Designing an antibody Fv against a RelE/ParE family toxin

A lysine on one of the target's helices, held between two antibody aspartates, was the most distinctive residue of this site. The target was a bacterial RelE/ParE family toxin from a type II toxin-antitoxin system. All structures and outcomes here came from computation, and none was measured.

Target sequence: MYEIKIKPSALKEFKKLSDDIKGQIRSKVEQLREEPRHSGVSKLTGRNDVYRMRAGIYGVLFQVDDDEHIVRILSVRKRNKAYK

Starting Fv: VH: QVQLKQSGPGLVQPSQSLSITCTVSGFSSSNSDVHWVRQSPGKGLEWLGVILSGGFTFYNTPFTSRLSINKDNSKSQVFFKMNSLQSNDTAIYYCARDGVEDVWALAYWGQGTLVTVSA VL: DILLTQSPVILSVSPGERVSFSCRASQSVNNYFHWYQQRTNGSPRLLIKYATQSVSGIPSRFSGSGSGTDFTLSINSVESEDIADYYCQQVYDIPFTFGAGTKLELK

Residues are numbered sequentially along each chain, and those without a chain label belong to the target. The lysine, K15, formed salt bridges with heavy-chain D33 and D98. Nearby, heavy-chain L52 covered L11 and F14, while heavy-chain F56 lay against R26, V29 and E30. Heavy-chain F58 rested on the strand from I4 to I6, and light-chain D93 paired with K5 and R72. Each variant was compared with the working design, the best found up to that point.

1. The binder bearing heavy-chain N31G, V100P and W104F was predicted to engage the target more tightly than the starting design, and became the working design. Position 31 in CDR-H1 made no lasting contact either way. In CDR-H3, proline grazed K15 as valine had, and phenylalanine replaced tryptophan against L11. These similar contacts did not explain the gain or single out one change.

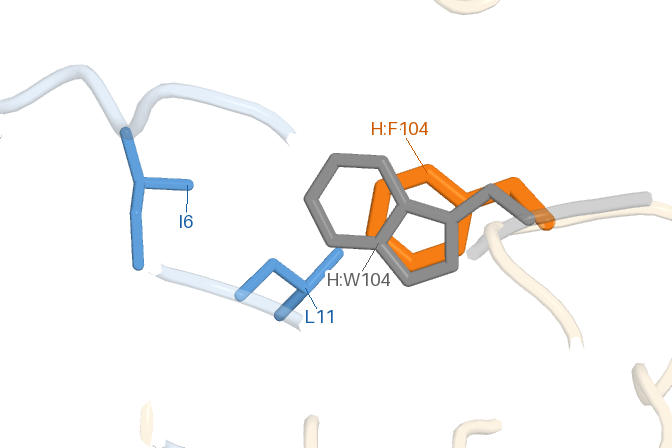
Heavy-chain W104F beside target I6 and L11, with the old side chain gray, the new one orange and target residues blue. These views use one predicted model apiece and draw its polar contacts as dashes; the description keeps to bonds found in a majority of the models.

2. With heavy-chain F104L introduced, predicted binding stayed about the same, and the working design was retained. Leucine kept the contact with L11, which heavy-chain V103 now also reached. Covering this aliphatic residue apparently did not require an aromatic ring.

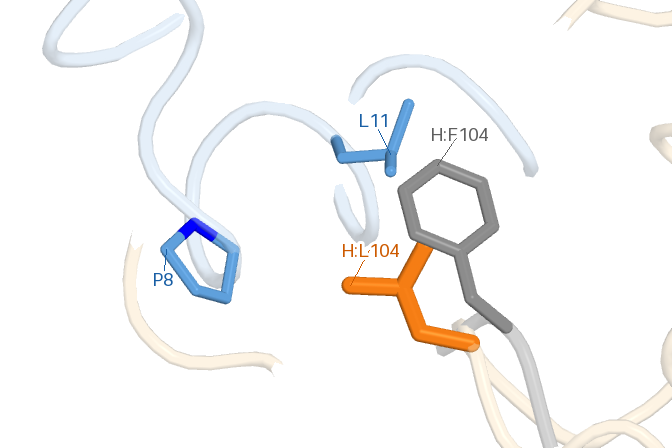
Heavy-chain F104L with target P8 and L11.

3. The heavy-chain G54Y variant was predicted to bind worse and was dropped. This CDR-H2 glycine had only skimmed D19, K22, G23 and R26. Tyrosine pressed against K22 and G23, and its backbone hydrogen-bonded to R26. The added contact did not pay, perhaps because the loop needed glycine's small size or backbone freedom.

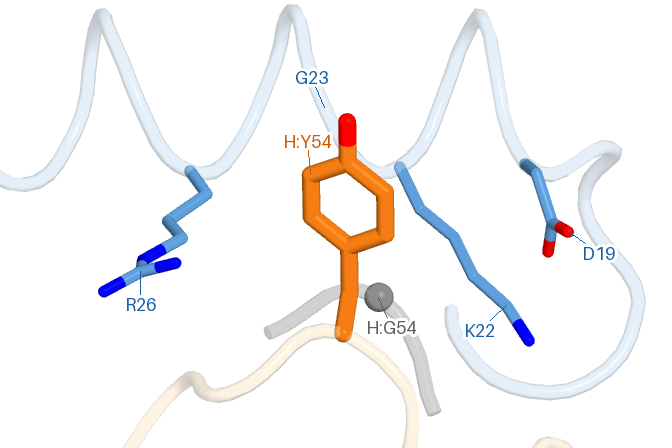
Heavy-chain G54Y with target D19, K22, G23 and R26.

4. Heavy-chain G54L against the working design: the predicted advantage went to the working design. Leucine also leaned on K22 and made a backbone hydrogen bond to R26, but the bonds from heavy-chain S53 to K22 and heavy-chain T61 to E3 disappeared. The results with both tyrosine and leucine suggested that bulk here disturbed the fit.

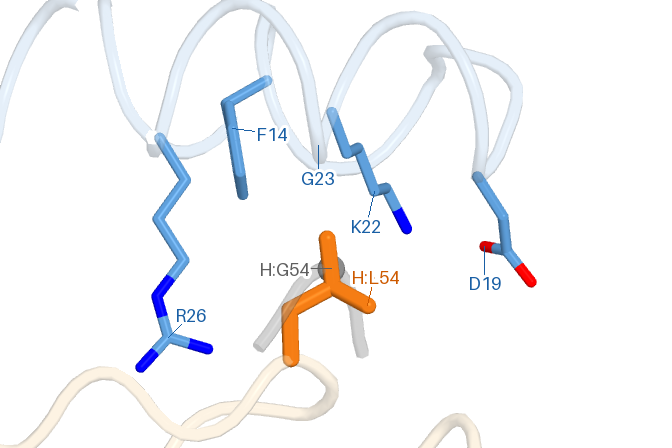
Heavy-chain G54L with target F14, D19, K22, G23 and R26.

5. Next came heavy-chain D33P with G55L. The predicted call was reduced binding, and neither was kept. Proline in CDR-H1 still touched K15 but had no charge to replace the salt bridge. In CDR-H2, the glycine's backbone hydrogen bond to R26 gave way to a glancing contact. Either loss could have been responsible.

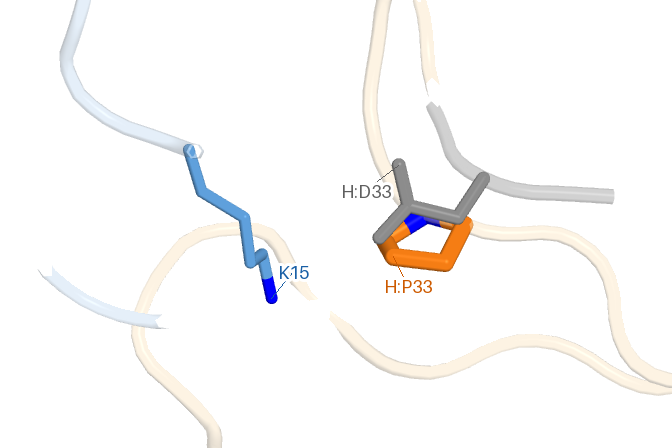
Heavy-chain D33P with target K15.

6. Heavy-chain G55T with F56H was a probable large impairment in the model and was discarded. Glycine had bonded to R26, while phenylalanine had nestled among F14, I25, R26 and V29. The variant could not be placed reliably, so its contacts were unknown. A polar ring may have suited that largely nonpolar patch poorly, or threonine may have strained the loop.

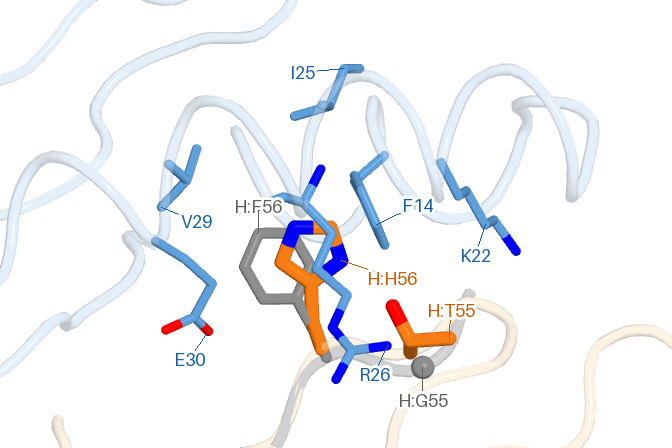
Heavy-chain F56H and G55T, laid onto the earlier design's pose, with target F14, K22, I25, R26, V29 and E30.

7. The binder bearing heavy-chain L52W and light-chain Y32K was predicted to engage the target far less tightly, and was set aside. The CDR-H2 leucine had covered L11 and F14, and the CDR-L1 tyrosine had rested on P8. No trustworthy arrangement emerged. Tryptophan may have been too large, and lysine brought positive charge toward an already basic helix.

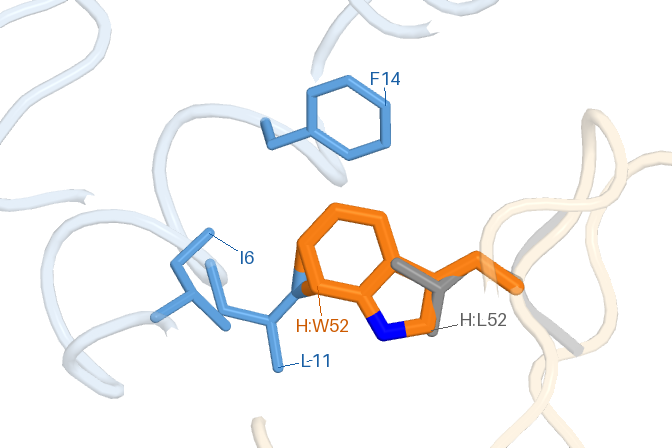
Heavy-chain L52W with target I6, L11 and F14.

8. With light-chain Y32V introduced, predicted binding weakened, so tyrosine stayed. The placement of this variant was also uncertain. Aromatic rings stack well on proline, and short, branched valine probably could not reproduce the tyrosine's contact with P8.

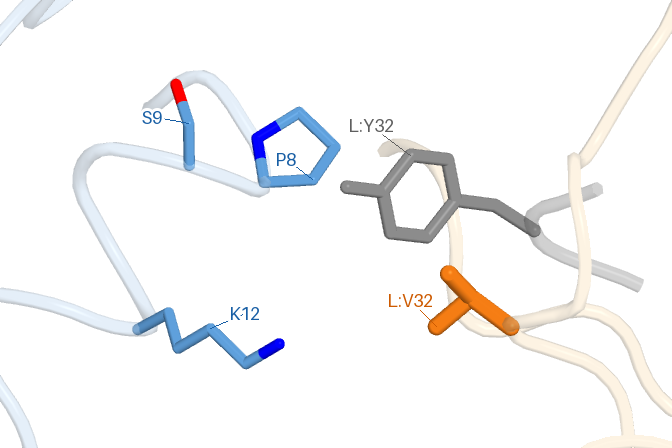
Light-chain Y32V with target P8, S9 and K12.

9. The variant with heavy-chain F56R and V103T was predicted to bind far worse and was not kept. Phenylalanine had filled the patch around F14 and V29, and the CDR-H3 valine had lain against K12. The new contacts could not be modelled with confidence. Arginine near R26 may have been repelled, though both changes replaced nonpolar side chains with polar ones.

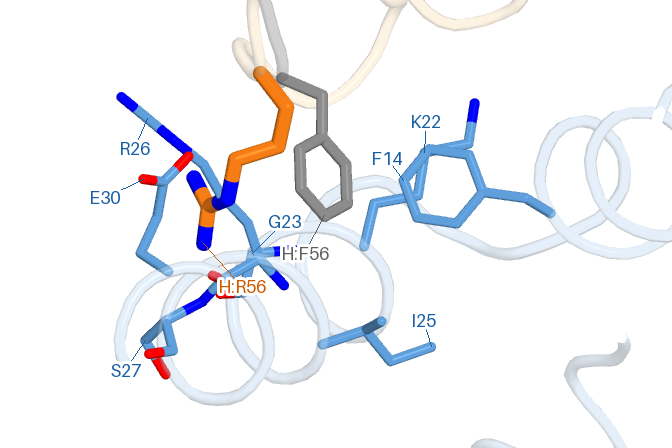
Heavy-chain F56R, laid onto the earlier design's pose, with target F14, K22, G23, I25, R26, S27 and E30.

10. Light-chain I94Q against the working design: the predicted advantage went to the variant, which took its place. The CDR-L3 isoleucine had bonded to K5 through its backbone. Glutamine lay along K5 and hydrogen-bonded to the backbone of I6, so its amide seemed well suited to an exposed strand edge. Heavy-chain G99 also gained a backbone bond to K15, and heavy-chain V103 reached P8.

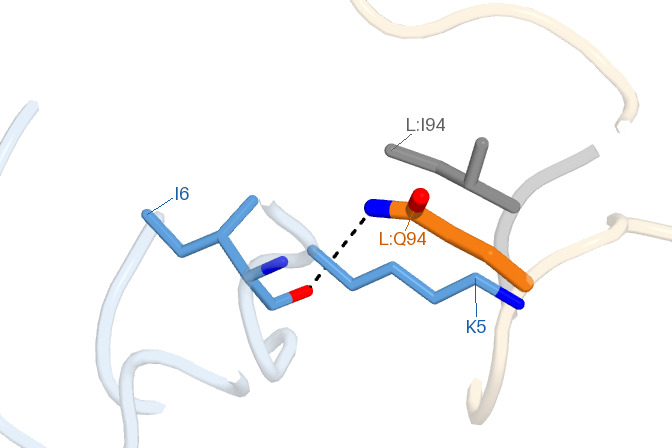
Light-chain I94Q with target K5 and I6.

11. For heavy-chain F56L, the predicted call was enhanced binding, and the change was carried forward. Leucine kept the contacts with R26 and V29 but gave up F14, while heavy-chain T57 gained a backbone hydrogen bond to R33. A smaller side chain that was still nonpolar may have let CDR-H2 settle more favorably against the helix.

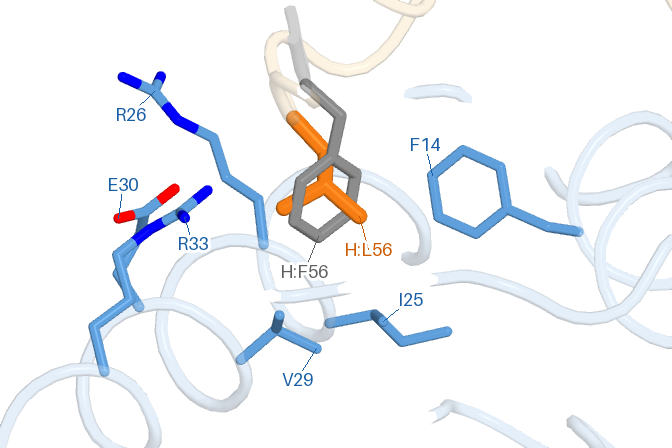
Heavy-chain F56L with target F14, I25, R26, V29, E30 and R33.

12. Heavy-chain S53T with light-chain Y92L was a probable wash in the model, and the working design stood. Threonine preserved the CDR-H2 hydroxyl and its bond to K22. In CDR-L3, leucine made fuller contact with P8 than tyrosine had, without a net benefit for the pair.

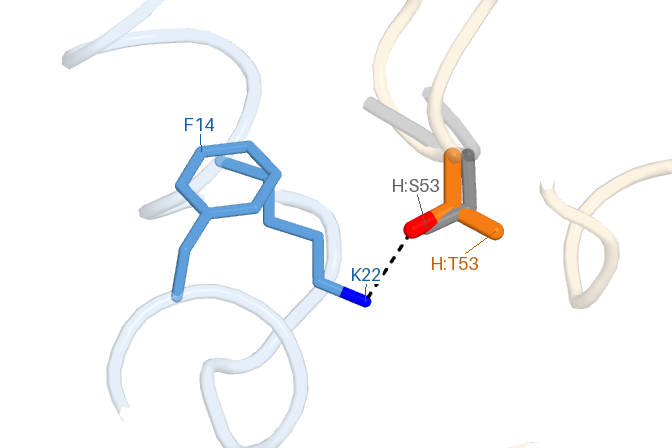
Heavy-chain S53T with target F14 and K22.

13. The binder bearing heavy-chain D98W and light-chain D93L was predicted to engage the target far less tightly, and was dropped. Tryptophan in CDR-H3 traded the salt bridge with K15 for contact with L11, and heavy-chain D33 lost its bridge to K15 too. Leucine in CDR-L3 gave up R72 and found no stable partner. Losing this charge pairing probably drove the decline, though the two changes were not separated.

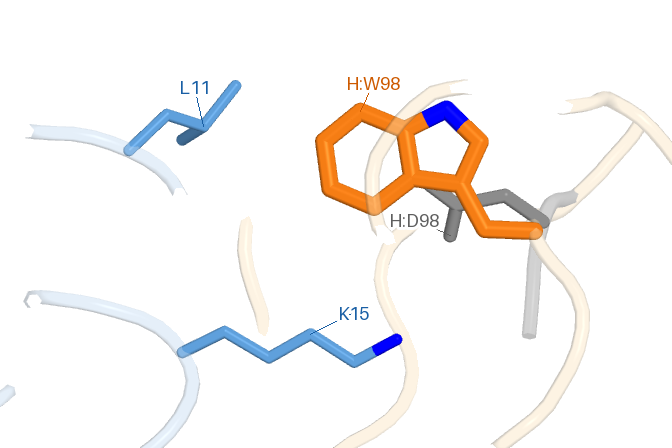
Heavy-chain D98W with target L11 and K15.

14. With heavy-chain F58R introduced, predicted binding weakened sharply, and the change was discarded. The CDR-H2 phenylalanine had covered I4, K5 and I6. Arginine still touched both isoleucines and bonded to the I4 backbone, but sat close to positively charged R33. The bond from heavy-chain T57 to R33 vanished. Repulsion likely outweighed the gains, which included a bond from heavy-chain S30 to D19.

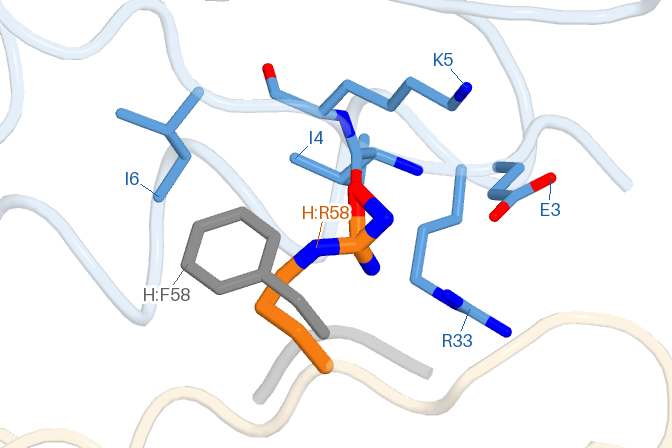
Heavy-chain F58R with target E3, I4, K5, I6 and R33.

15. The variant with heavy-chain F58I and F104H was predicted to bind better and became the working design. Isoleucine touched only I6, while histidine kept the contact with L11. Light-chain D93 regained its salt bridge with K5, and light-chain Q94 added a bond to the I4 backbone. Removing the ring at heavy-chain 58 may have given CDR-L3 room at the strand, but neither change was tested alone.

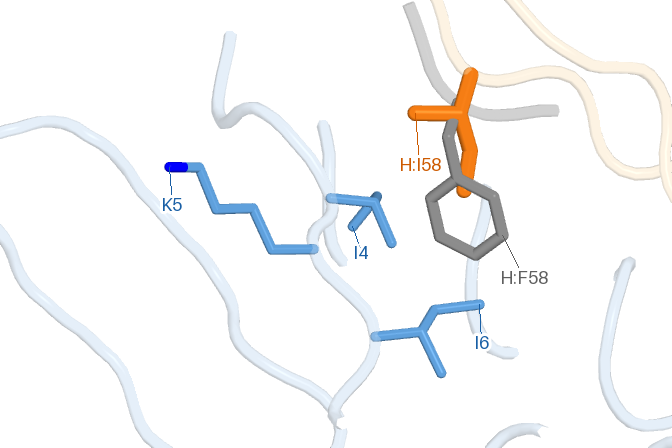
Heavy-chain F58I with target I4, K5 and I6.

16. Heavy-chain L56F with P100W against the working design: the predicted advantage stayed with the working design. Phenylalanine spread beyond R26 and V29 to I4, E30 and R33. Tryptophan lost proline's light contact with K15, and the backbone bond from heavy-chain G99 to K15 went too. The result agreed with the earlier preference for leucine, although a disturbed CDR-H3 could also have explained it.

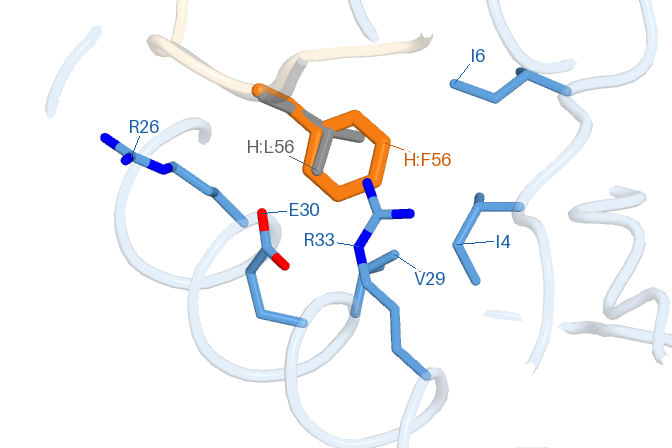
Heavy-chain L56F with target I4, I6, R26, V29, E30 and R33.

17. For heavy-chain G31L, the predicted call was essentially no effect on binding, so glycine stayed. Its backbone had by then formed a hydrogen bond to K15, whereas leucine made no persistent contact. That bond seemed dispensable, perhaps because K15 had several other partners.

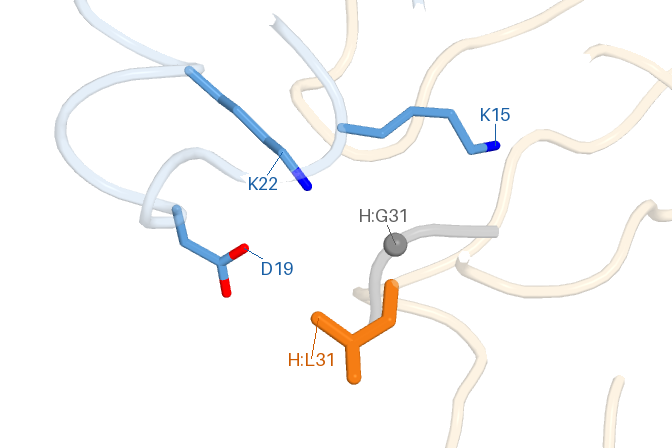
Heavy-chain G31L with target K15, D19 and K22.

The best design overall was variant 15, carrying heavy-chain N31G, F56L, F58I, V100P and W104H, plus light-chain I94Q. It was predicted to bind far better than the starting design, with a confidently modelled interface.

Final Fv: VH: QVQLKQSGPGLVQPSQSLSITCTVSGFSSSGSDVHWVRQSPGKGLEWLGVILSGGLTIYNTPFTSRLSINKDNSKSQVFFKMNSLQSNDTAIYYCARDGPEDVHALAYWGQGTLVTVSA VL: DILLTQSPVILSVSPGERVSFSCRASQSVNNYFHWYQQRTNGSPRLLIKYATQSVSGIPSRFSGSGSGTDFTLSINSVESEDIADYYCQQVYDQPFTFGAGTKLELK

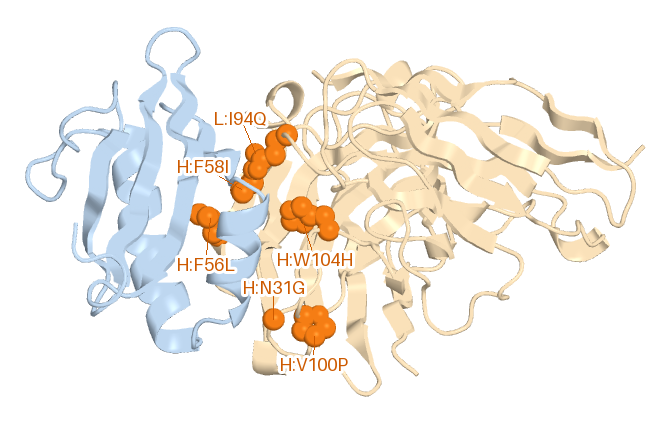
The whole final complex, with the target pale blue, the binder pale orange and side chains that differ from the start as orange spheres.

The predictions favored a binder that met the target's basic residues with acids: heavy-chain D33 and D98 at K15, and light-chain D93 at K5 and R72. They favored glutamine at light-chain 94 to bond with the strand backbone, and tyrosine at light-chain 32 over P8. Medium-sized aliphatic residues suited the nonpolar patches, with heavy-chain L52 on L11 and F14, L56 on R26 and V29, and I58 on I6. Heavy-chain 104 accepted varied side chains against L11, and either serine or threonine at heavy-chain 53 reached K22.

The predictions disfavored bulk at heavy-chain 54 and positive charge near R33. Variants that removed the aspartates, replaced heavy-chain G55, enlarged heavy-chain 52 or made heavy-chain 56 polar also fared worse, though each carried a second change. Across the site, matching charge and size appeared to matter more than adding contacts.